# Side-chain swaps in a minibinder against a DUF4440 protein

The target was a DUF4440 domain-containing protein from Micrococcales, possibly a single domain of it. Its site comprised a β-strand open to backbone pairing and an adjoining, largely hydrophobic surface.

Target sequence: MAGDVAELDSILADEFTLTHMTGYVQSKAEWLDAIDTGQMQYHRMETMEATINTEGTTPGLTARTLTDATIWGSRATWRLTLRSWFEPHEDEWVITRTVASTW

Starting 88-residue minibinder: NSSVFSVSNISLLLLILLIIIILLAMRASDPEARRFRRRVERLLRKLARRAGGYQEGEYTVRKENMNEEAEEILEEIFEVYEEYKRKR

Co-folded model of the target and the binder:
């Protein structure tokens, strides 16, 4: 997992945000720092269902996951629906926004 | 065979790769790129019908319905992507 922050940095837009199921909007720098310092530890993620939307100019991915993570000291298996949007950047696609909700 | 994807981290990466394959296919405008897009869309429809559901513009895949046949379809999509990369 040590290289995951560098890989995330490369696939996330500079303006990327992660909206938690609480409604808190976390910046790219804040999220990567939380992972790097261990305040957010993703132990296991299972994708139970994925829906790919190809209509329009902004493709989307919706994934229902079971995420075993320790977040700010609380470890649980979180039932998260992750909605992610992509945009083109220099011949690559980057994720500009992910919104988490429950399922 | 009741084999399913056994590693959760791999499942997330596969979903990202599927999105990328579709996005790359959708960007191309020449006739060969459109044939590539059609191949991927056909395989995605086949996968979605086998493992979840298909509705115009939306392809759904469920883990509980993944089996060896569905994994083979995913592998085919990945190989089409590799072919697309070689021709570009």
């Amino acid at each position: 997992m040590a290289g995951d922050v560098a890989e995330l940095d490369s696939i996330l837009a500079d303006e990327f945000t992660l909206t938690h199921m609480t409604g808190y909007v976390q910046s790219k720098a804040e999220w990567l720092d939380a992972i790097d310092t261990g305040q957010m530890q993703y132990h296991r993620m299972e994708t139970m269902e994925a829906t790919i939307n190809t209509e329009g100019t902004t493709p989307g991915l919706t994934a229902r996951t079971l995420t075993d993570a320790t977040i700010w000291g609380s470890r649980a298996t979180w039932r998260l629906t992750l909605r992610s949007w992509f945009e083109p950047h220099e011949d690559e696609w980057v994720i500009t926004r992910t919104v988490a909700s429950t399922w | 065979n009741s084999s399913v994807f056994s590693v959760s981290n791999i499942s997330l990466l596969l979903l990202i790769l599927l999105i990328i394959i579709i996005l790359l296919a959708m960007r191309a405008s020449d006739p060969e790129a459109r044939r590539f897009r059609r191949r991927v869309e056909r395989l995605l429809r086949k996968l979605a019908r086998r493992a979840g559901g298909y509705q115009e513009g939306e392809y759904t895949v469920r883990k509980e319905n993944m089996n060896e046949e569905a994994e083979e379809i995913l592998e085919e999509i990945f190989e089409v992507y590799e072919e697309y990369k070689r021709k570009r």

All structures and binding effects described here were predicted computationally, and none was measured.

Initially, the binder's strand 2 and flanking loops paired with the target strand: Gly57, Tyr59, Val61 and Lys63 made backbone hydrogen bonds to target Thr54, Ile52, Ala50 and Met48, respectively. Binder helix 1 lay against the adjoining surface. Each trial applied script-chosen swaps to the template, meaning the best design so far, and was compared with it.

## Trial 1

N9M, I22S, V61P and K63M were predicted to impair binding severely. No reliable complex could be modelled. Proline lacks an amide hydrogen and probably disrupted the pairing of binder Val61 with target Ala50, while methionine could not keep Lys63's salt bridge to target Glu46. Neither effect was isolated.

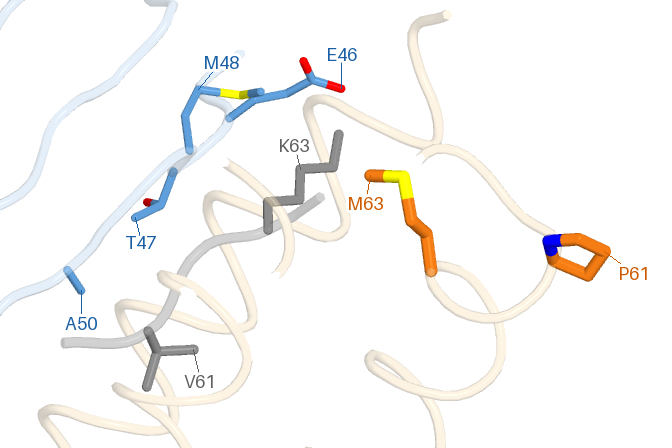
K63M and V61P overlaid on the earlier pose by target Glu46, Met48 and Ala50, with old side chains gray, new ones orange and target residues blue. Only one of the repeated predictions is pictured each time, with dashes for its possible hydrogen bonds; a bond that most other predictions lack is treated as absent in the text.

## Trial 2

With S6Q, L12S, I22L and G57V, predicted affinity fell. Binder Val57 kept the backbone bond to target Thr54 and reached Glu55, but the binder shifted and its positions 12 and 22 lost contact, suggesting a less well seated helix.

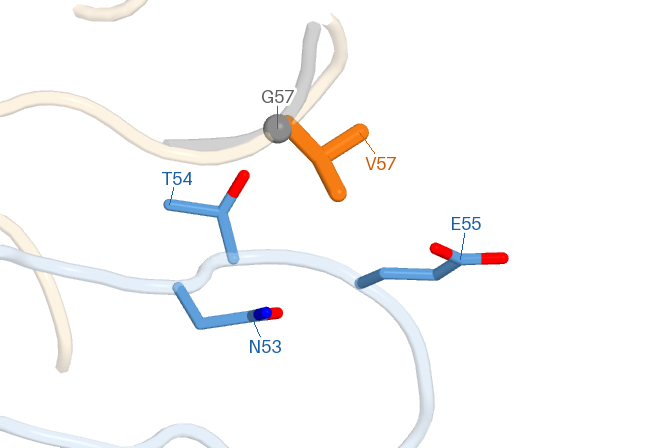
G57V beside target Asn53, Thr54 and Glu55.

## Trial 3

L23M was predicted to be tolerated, without gain. The binder moved, and its Met23 lacked the leucine's contacts with target Pro59 and Trp93, so that packing appeared dispensable here.

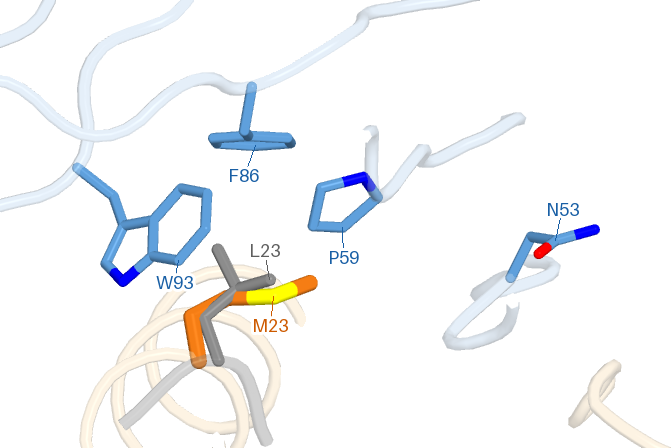
L23M with target Pro59, Phe86 and Trp93.

## Trial 4

S8Y left predicted affinity about the same. Binder Ser8, in a loop, had grazed target Glu46, whereas tyrosine found no lasting partner. The pose changed and binder Ile19 left target Ile52, at no evident cost.

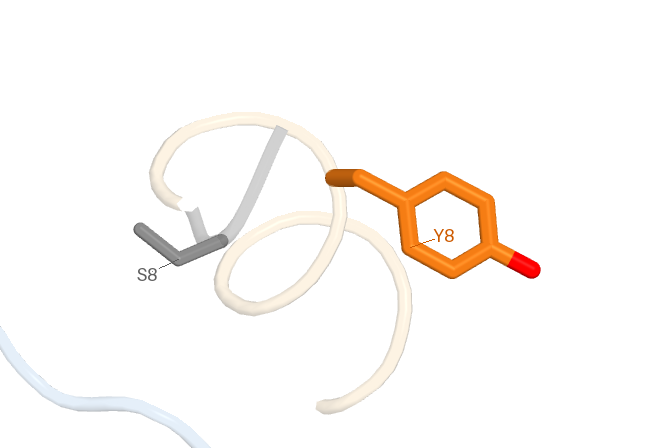
S8Y, with the old binder overlaid on the new pose.

## Trial 5

I20L, A33T and V61I gave a better predicted binder, which became the template. Binder Ile20 had made no stable contact, but Leu20 nestled against target Ile52 and Phe86. Target Ile52 also gained binder Tyr59 as a partner while losing Ile19. Binder Thr33 stayed off the interface and Ile61 kept its backbone bond. Leucine, branching farther from the backbone than isoleucine, may have fitted this hydrophobic patch better, though it was not tested alone.

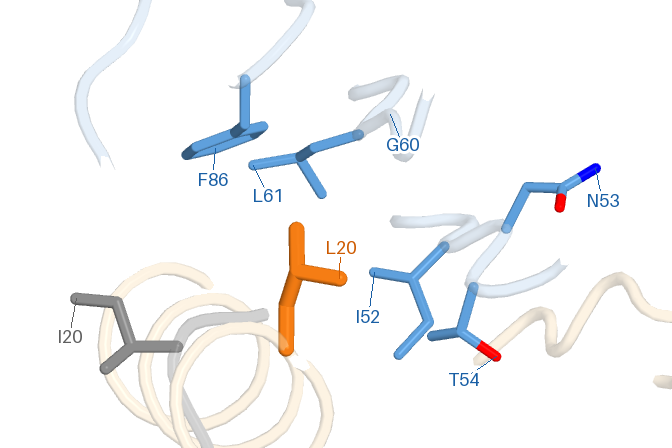
I20L among target Ile52, Leu61 and Phe86.

## Trial 6

Predicted affinity was lower after E58T, Y59I and I61V. The backbone bonds at binder positions 59 and 61 survived, but the shorter Thr58 lost the glutamate's hydrogen bond to target Asn53. Binder Ile59 still touched target Ile52, though perhaps less fully than an aromatic ring.

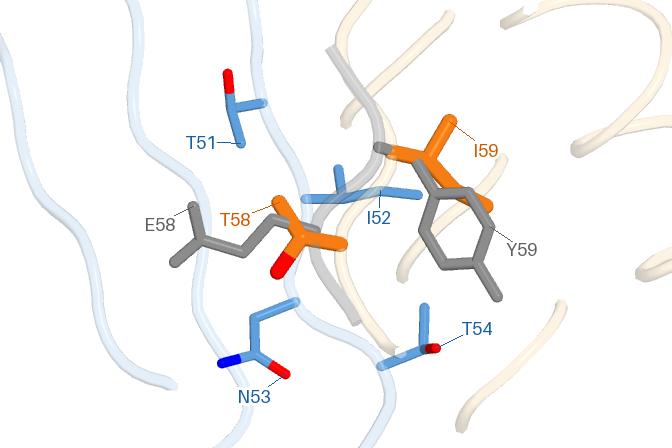
Y59I and E58T opposite target Thr51 to Thr54.

## Trial 7

L17Q, E41Q and G57N made little difference to predicted binding. Binder Gln17 added target Leu61 to its Phe86 contact, Gln41 removed a negative charge near target Glu55, and Asn57 bonded through its backbone to target Thr54. These seemingly useful changes did not explain the neutral result.

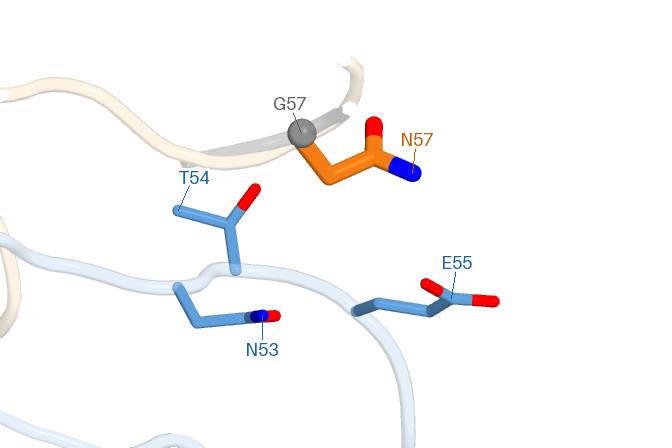
G57N near target Asn53, Thr54 and Glu55.

## Trial 8

With I16M, predicted affinity rose, and the swap was carried forward. Binder Ile16 had touched only target Ala50, whereas Met16 extended across Ala50, Thr51 and Ile52. Binder Leu12 also gained target Glu49 and Ala50, and Ile19 regained target Ile52. The flexible, unbranched side chain probably let the helix settle more closely against the target strand.

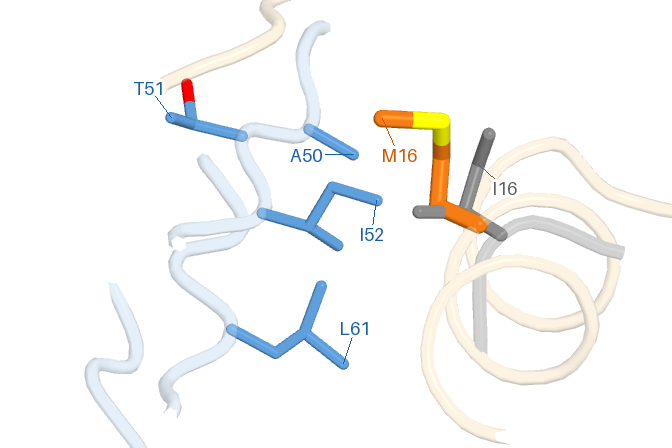
I16M with target Ala50, Thr51, Ile52 and Leu61.

## Trial 9

L13H, L23H and E58L produced a poorer predicted binder. In a shifted pose, binder His13 lost target Leu61, Leu12 lost its packing, and Leu58 could not hydrogen-bond to target Asn53. Polar histidines may have been ill suited to the helix's hydrophobic face.

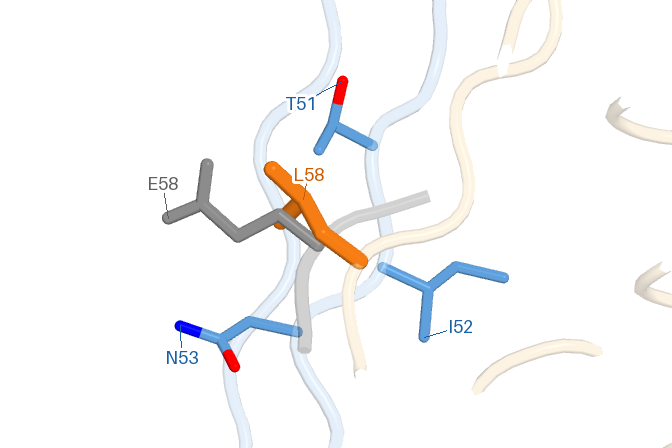
E58L opposite target Thr51, Ile52 and Asn53.

## Trial 10

Predicted affinity held steady with E58K. Binder Lys58 still rested on target Asn53 without the glutamate's hydrogen bond, implying that neither this bond nor the negative charge was essential.

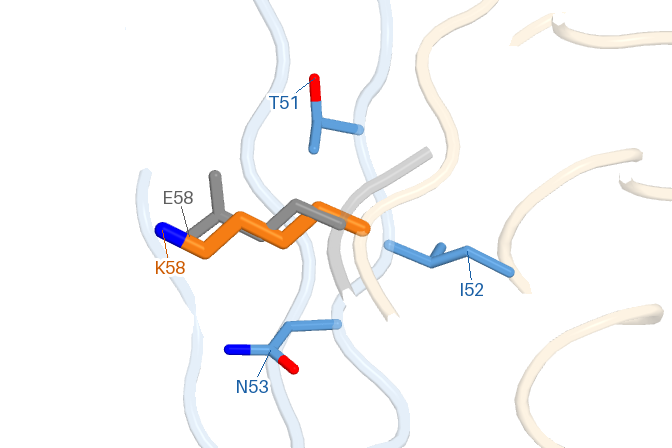
E58K beside target Thr51, Ile52 and Asn53.

## Trial 11

L12M, M16F, G57N and K63H were predicted to be highly damaging. No dependable pose emerged. A rigid ring at binder position 16 may have crowded the target strand, and His63 was unlikely to preserve the salt bridge to target Glu46. G57N had been tolerated in trial 7, making it a weaker suspect.

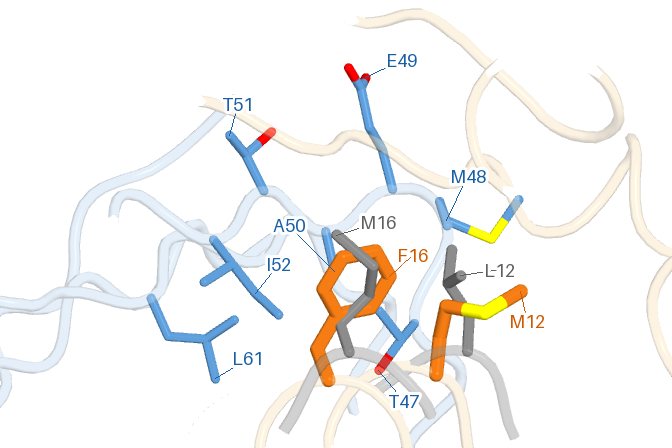
M16F and L12M with target Thr47 to Ile52 and Leu61.

## Trial 12

After L23Q, L24Q and E58V, predicted affinity fell steeply. Both glutamines touched target Trp93, but binder position 24 lost target Pro59. The pose moved, costing binder Leu12 and Leu13 contacts with the target strand. Polar groups at one end of the helix may thus have unseated the other.

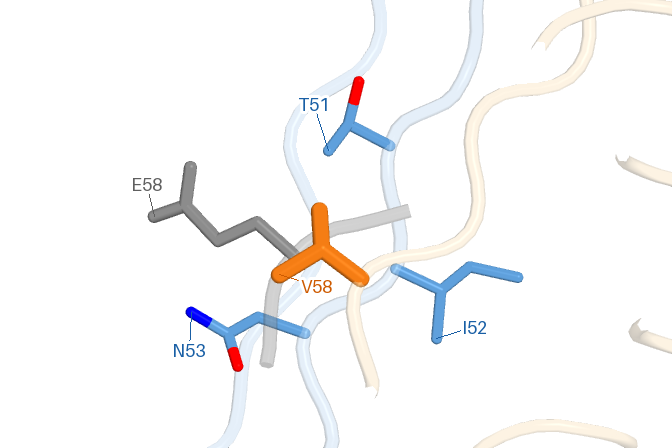
E58V with target Thr51, Ile52 and Asn53.

## Trial 13

R27M, E58T, Y59I and L74F were predicted to impair binding. Binder Ile59 kept its backbone bond but lost the tyrosine's packing against target Ile52 and Thr54, while binder Met27 and Phe74 made no lasting contact. E58T and Y59I had also appeared in trial 6. Because the hydrogen bond at position 58 seemed dispensable, the missing ring was the likelier cause.

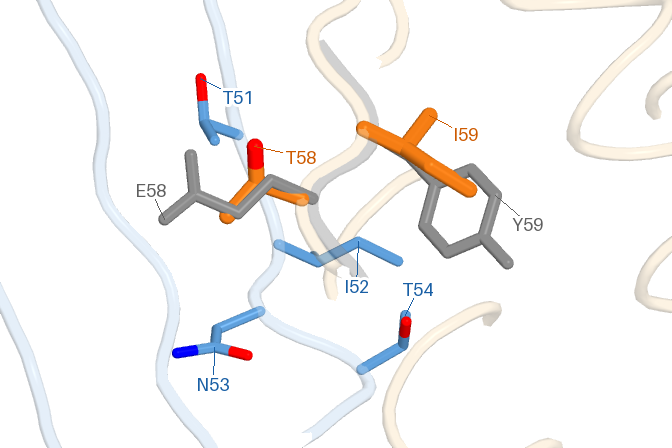
Y59I and E58T alongside target Thr51 to Thr54.

## Trial 14

L12I, M16Q and L20Y lowered predicted affinity. Binder Tyr20 left target Ile52 and Phe86 for Glu92 and Trp93, hydrogen-bonding to the latter's backbone. The binder shifted, and its positions 12, 13, 16 and 17 all lost packing. The new contacts apparently could not replace that hydrophobic fit.

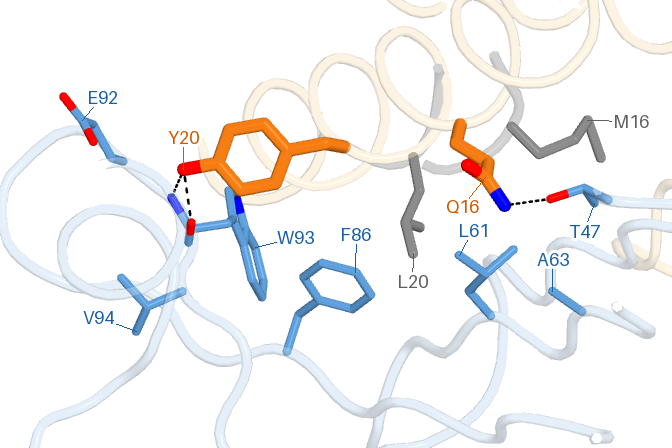
L20Y and M16Q near target Leu61, Glu92 and Trp93, with the old binder overlaid on the new pose.

## Trial 15

I10M, L14Q, A25K and E58V were predicted to improve binding, and all entered the template. Binder Lys25 formed a salt bridge with target Glu92, which alanine had not reached. Binder Ile21 gained target Phe86, and Arg27 hydrogen-bonded to the backbone of target Gly56. Binder Val58 rested on target Asn53 without a hydrogen bond, while Met10 and Gln14 stayed off the interface. The new charge pair plausibly secured the helix's end, but its share was not isolated.

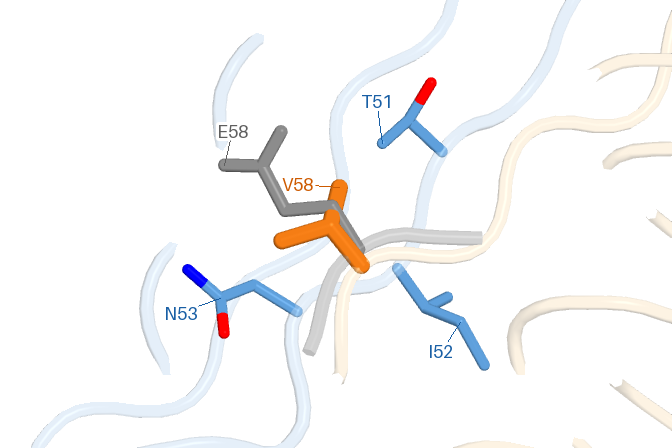
E58V facing target Thr51, Ile52 and Asn53.

## Trial 16

N9G was predicted to be neutral. Neither asparagine nor glycine at this binder loop position engaged the target steadily.

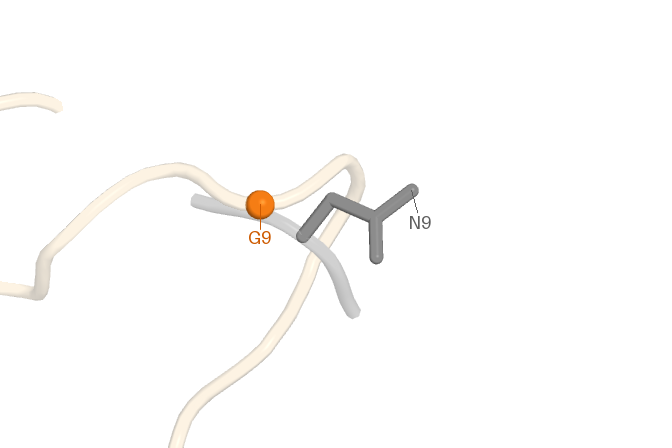
N9G, with no target residue close enough to show.

## Trial 17

With I61L, predicted affinity was essentially unchanged. Binder Leu61 bonded to target Ala50 through its backbone, as valine and isoleucine had, so the exact aliphatic side chain seemed to matter little.

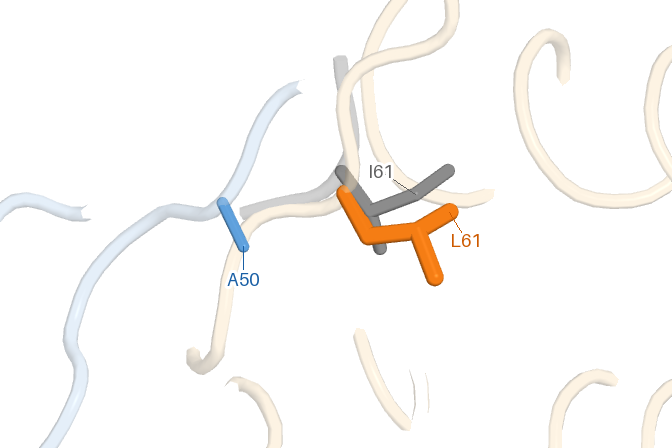
I61L beside target Ala50.

## Trial 18

L17T, R27A and E56P were predicted to be tolerated but were not retained. Binder Thr17 kept target Phe86 and lost Leu61, and Ala27 gave up the arginine's hydrogen bonds to target Thr54 and Gly56. Some strand packing also disappeared, while binder Leu20 gained target Gly60. The contacts did not clearly explain why the losses cost so little.

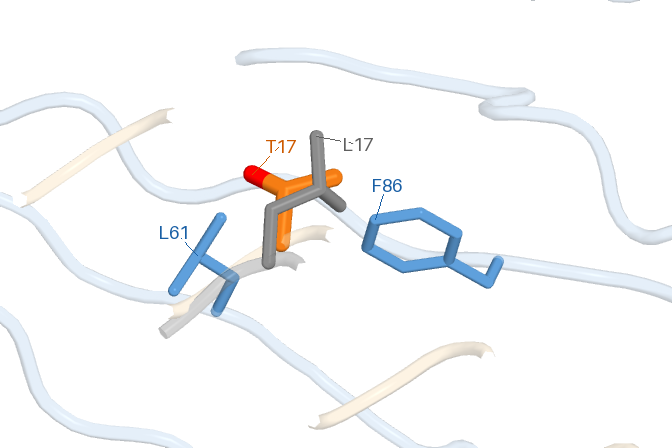
L17T with target Leu61 and Phe86.

## Trial 19

L20E, R27E and T60F yielded a much poorer predicted binder. Binder Glu20 lost target Ile52 and put a charge beside Phe86, probably an unfavorable setting. Binder Glu27 lost the bonds to the target loop, and Phe60 lacked the threonine's hydrogen bond to target Thr51. The pose shifted, loosening binder Leu12 and Leu13.

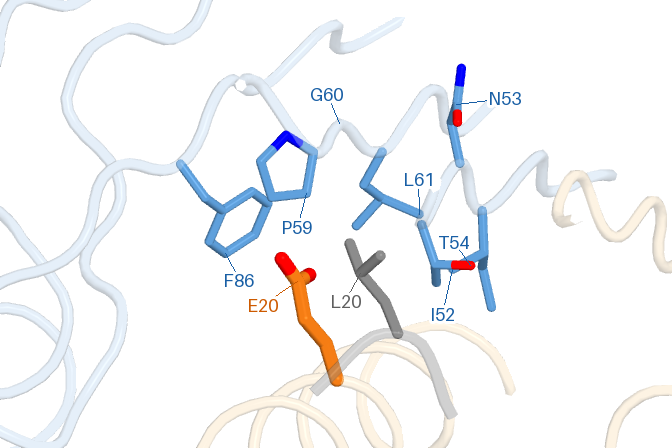
L20E among target Ile52, Leu61 and Phe86.

## Overall best design

The design from trial 15 was the best, with far higher predicted affinity than the start and a confidently modelled interface. It carried I10M, L14Q, I16M, I20L, A25K, A33T, E58V and V61I.

Final sequence: NSSVFSVSNMSLLQLMLLILIILLKMRASDPETRRFRRRVERLLRKLARRAGGYQEGVYTIRKENMNEEAEEILEEIFEVYEEYKRKR

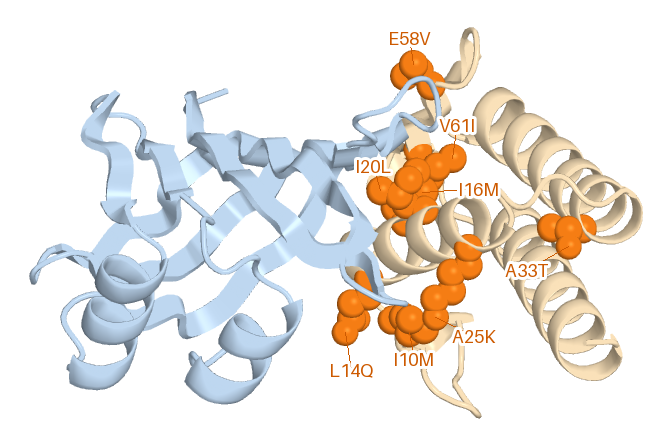
The final complex, with the target pale blue, the binder pale orange and side chains changed from the start as orange spheres.

## What the target wants from a binder

The predictions favored backbone pairing through binder positions 57, 59, 61 and 63, with tyrosine at 59 and an aliphatic residue at 61. Binder Thr60, Arg62 and Lys63 supplied polar partners for target Thr51, Glu49 and Glu46, respectively, while position 58 was more permissive.

They also favored a hydrophobic helix face of binder Leu12, Leu13, Met16, Leu17, Leu20, Ile21 and Leu24, covering the target strand and Pro59, Leu61, Phe86 and Trp93. Flexible methionine at 16 had the clearest support. Leucine at 20, and a lysine at 25 facing target Glu92, were supported only in combination with other swaps.

On the evidence of combined swaps, the predictions argued against proline in the pairing strand, replacing binder Tyr59, Thr60 or Lys63, aromatic or polar residues at 16 and 20, and polar residues at 13 and 24.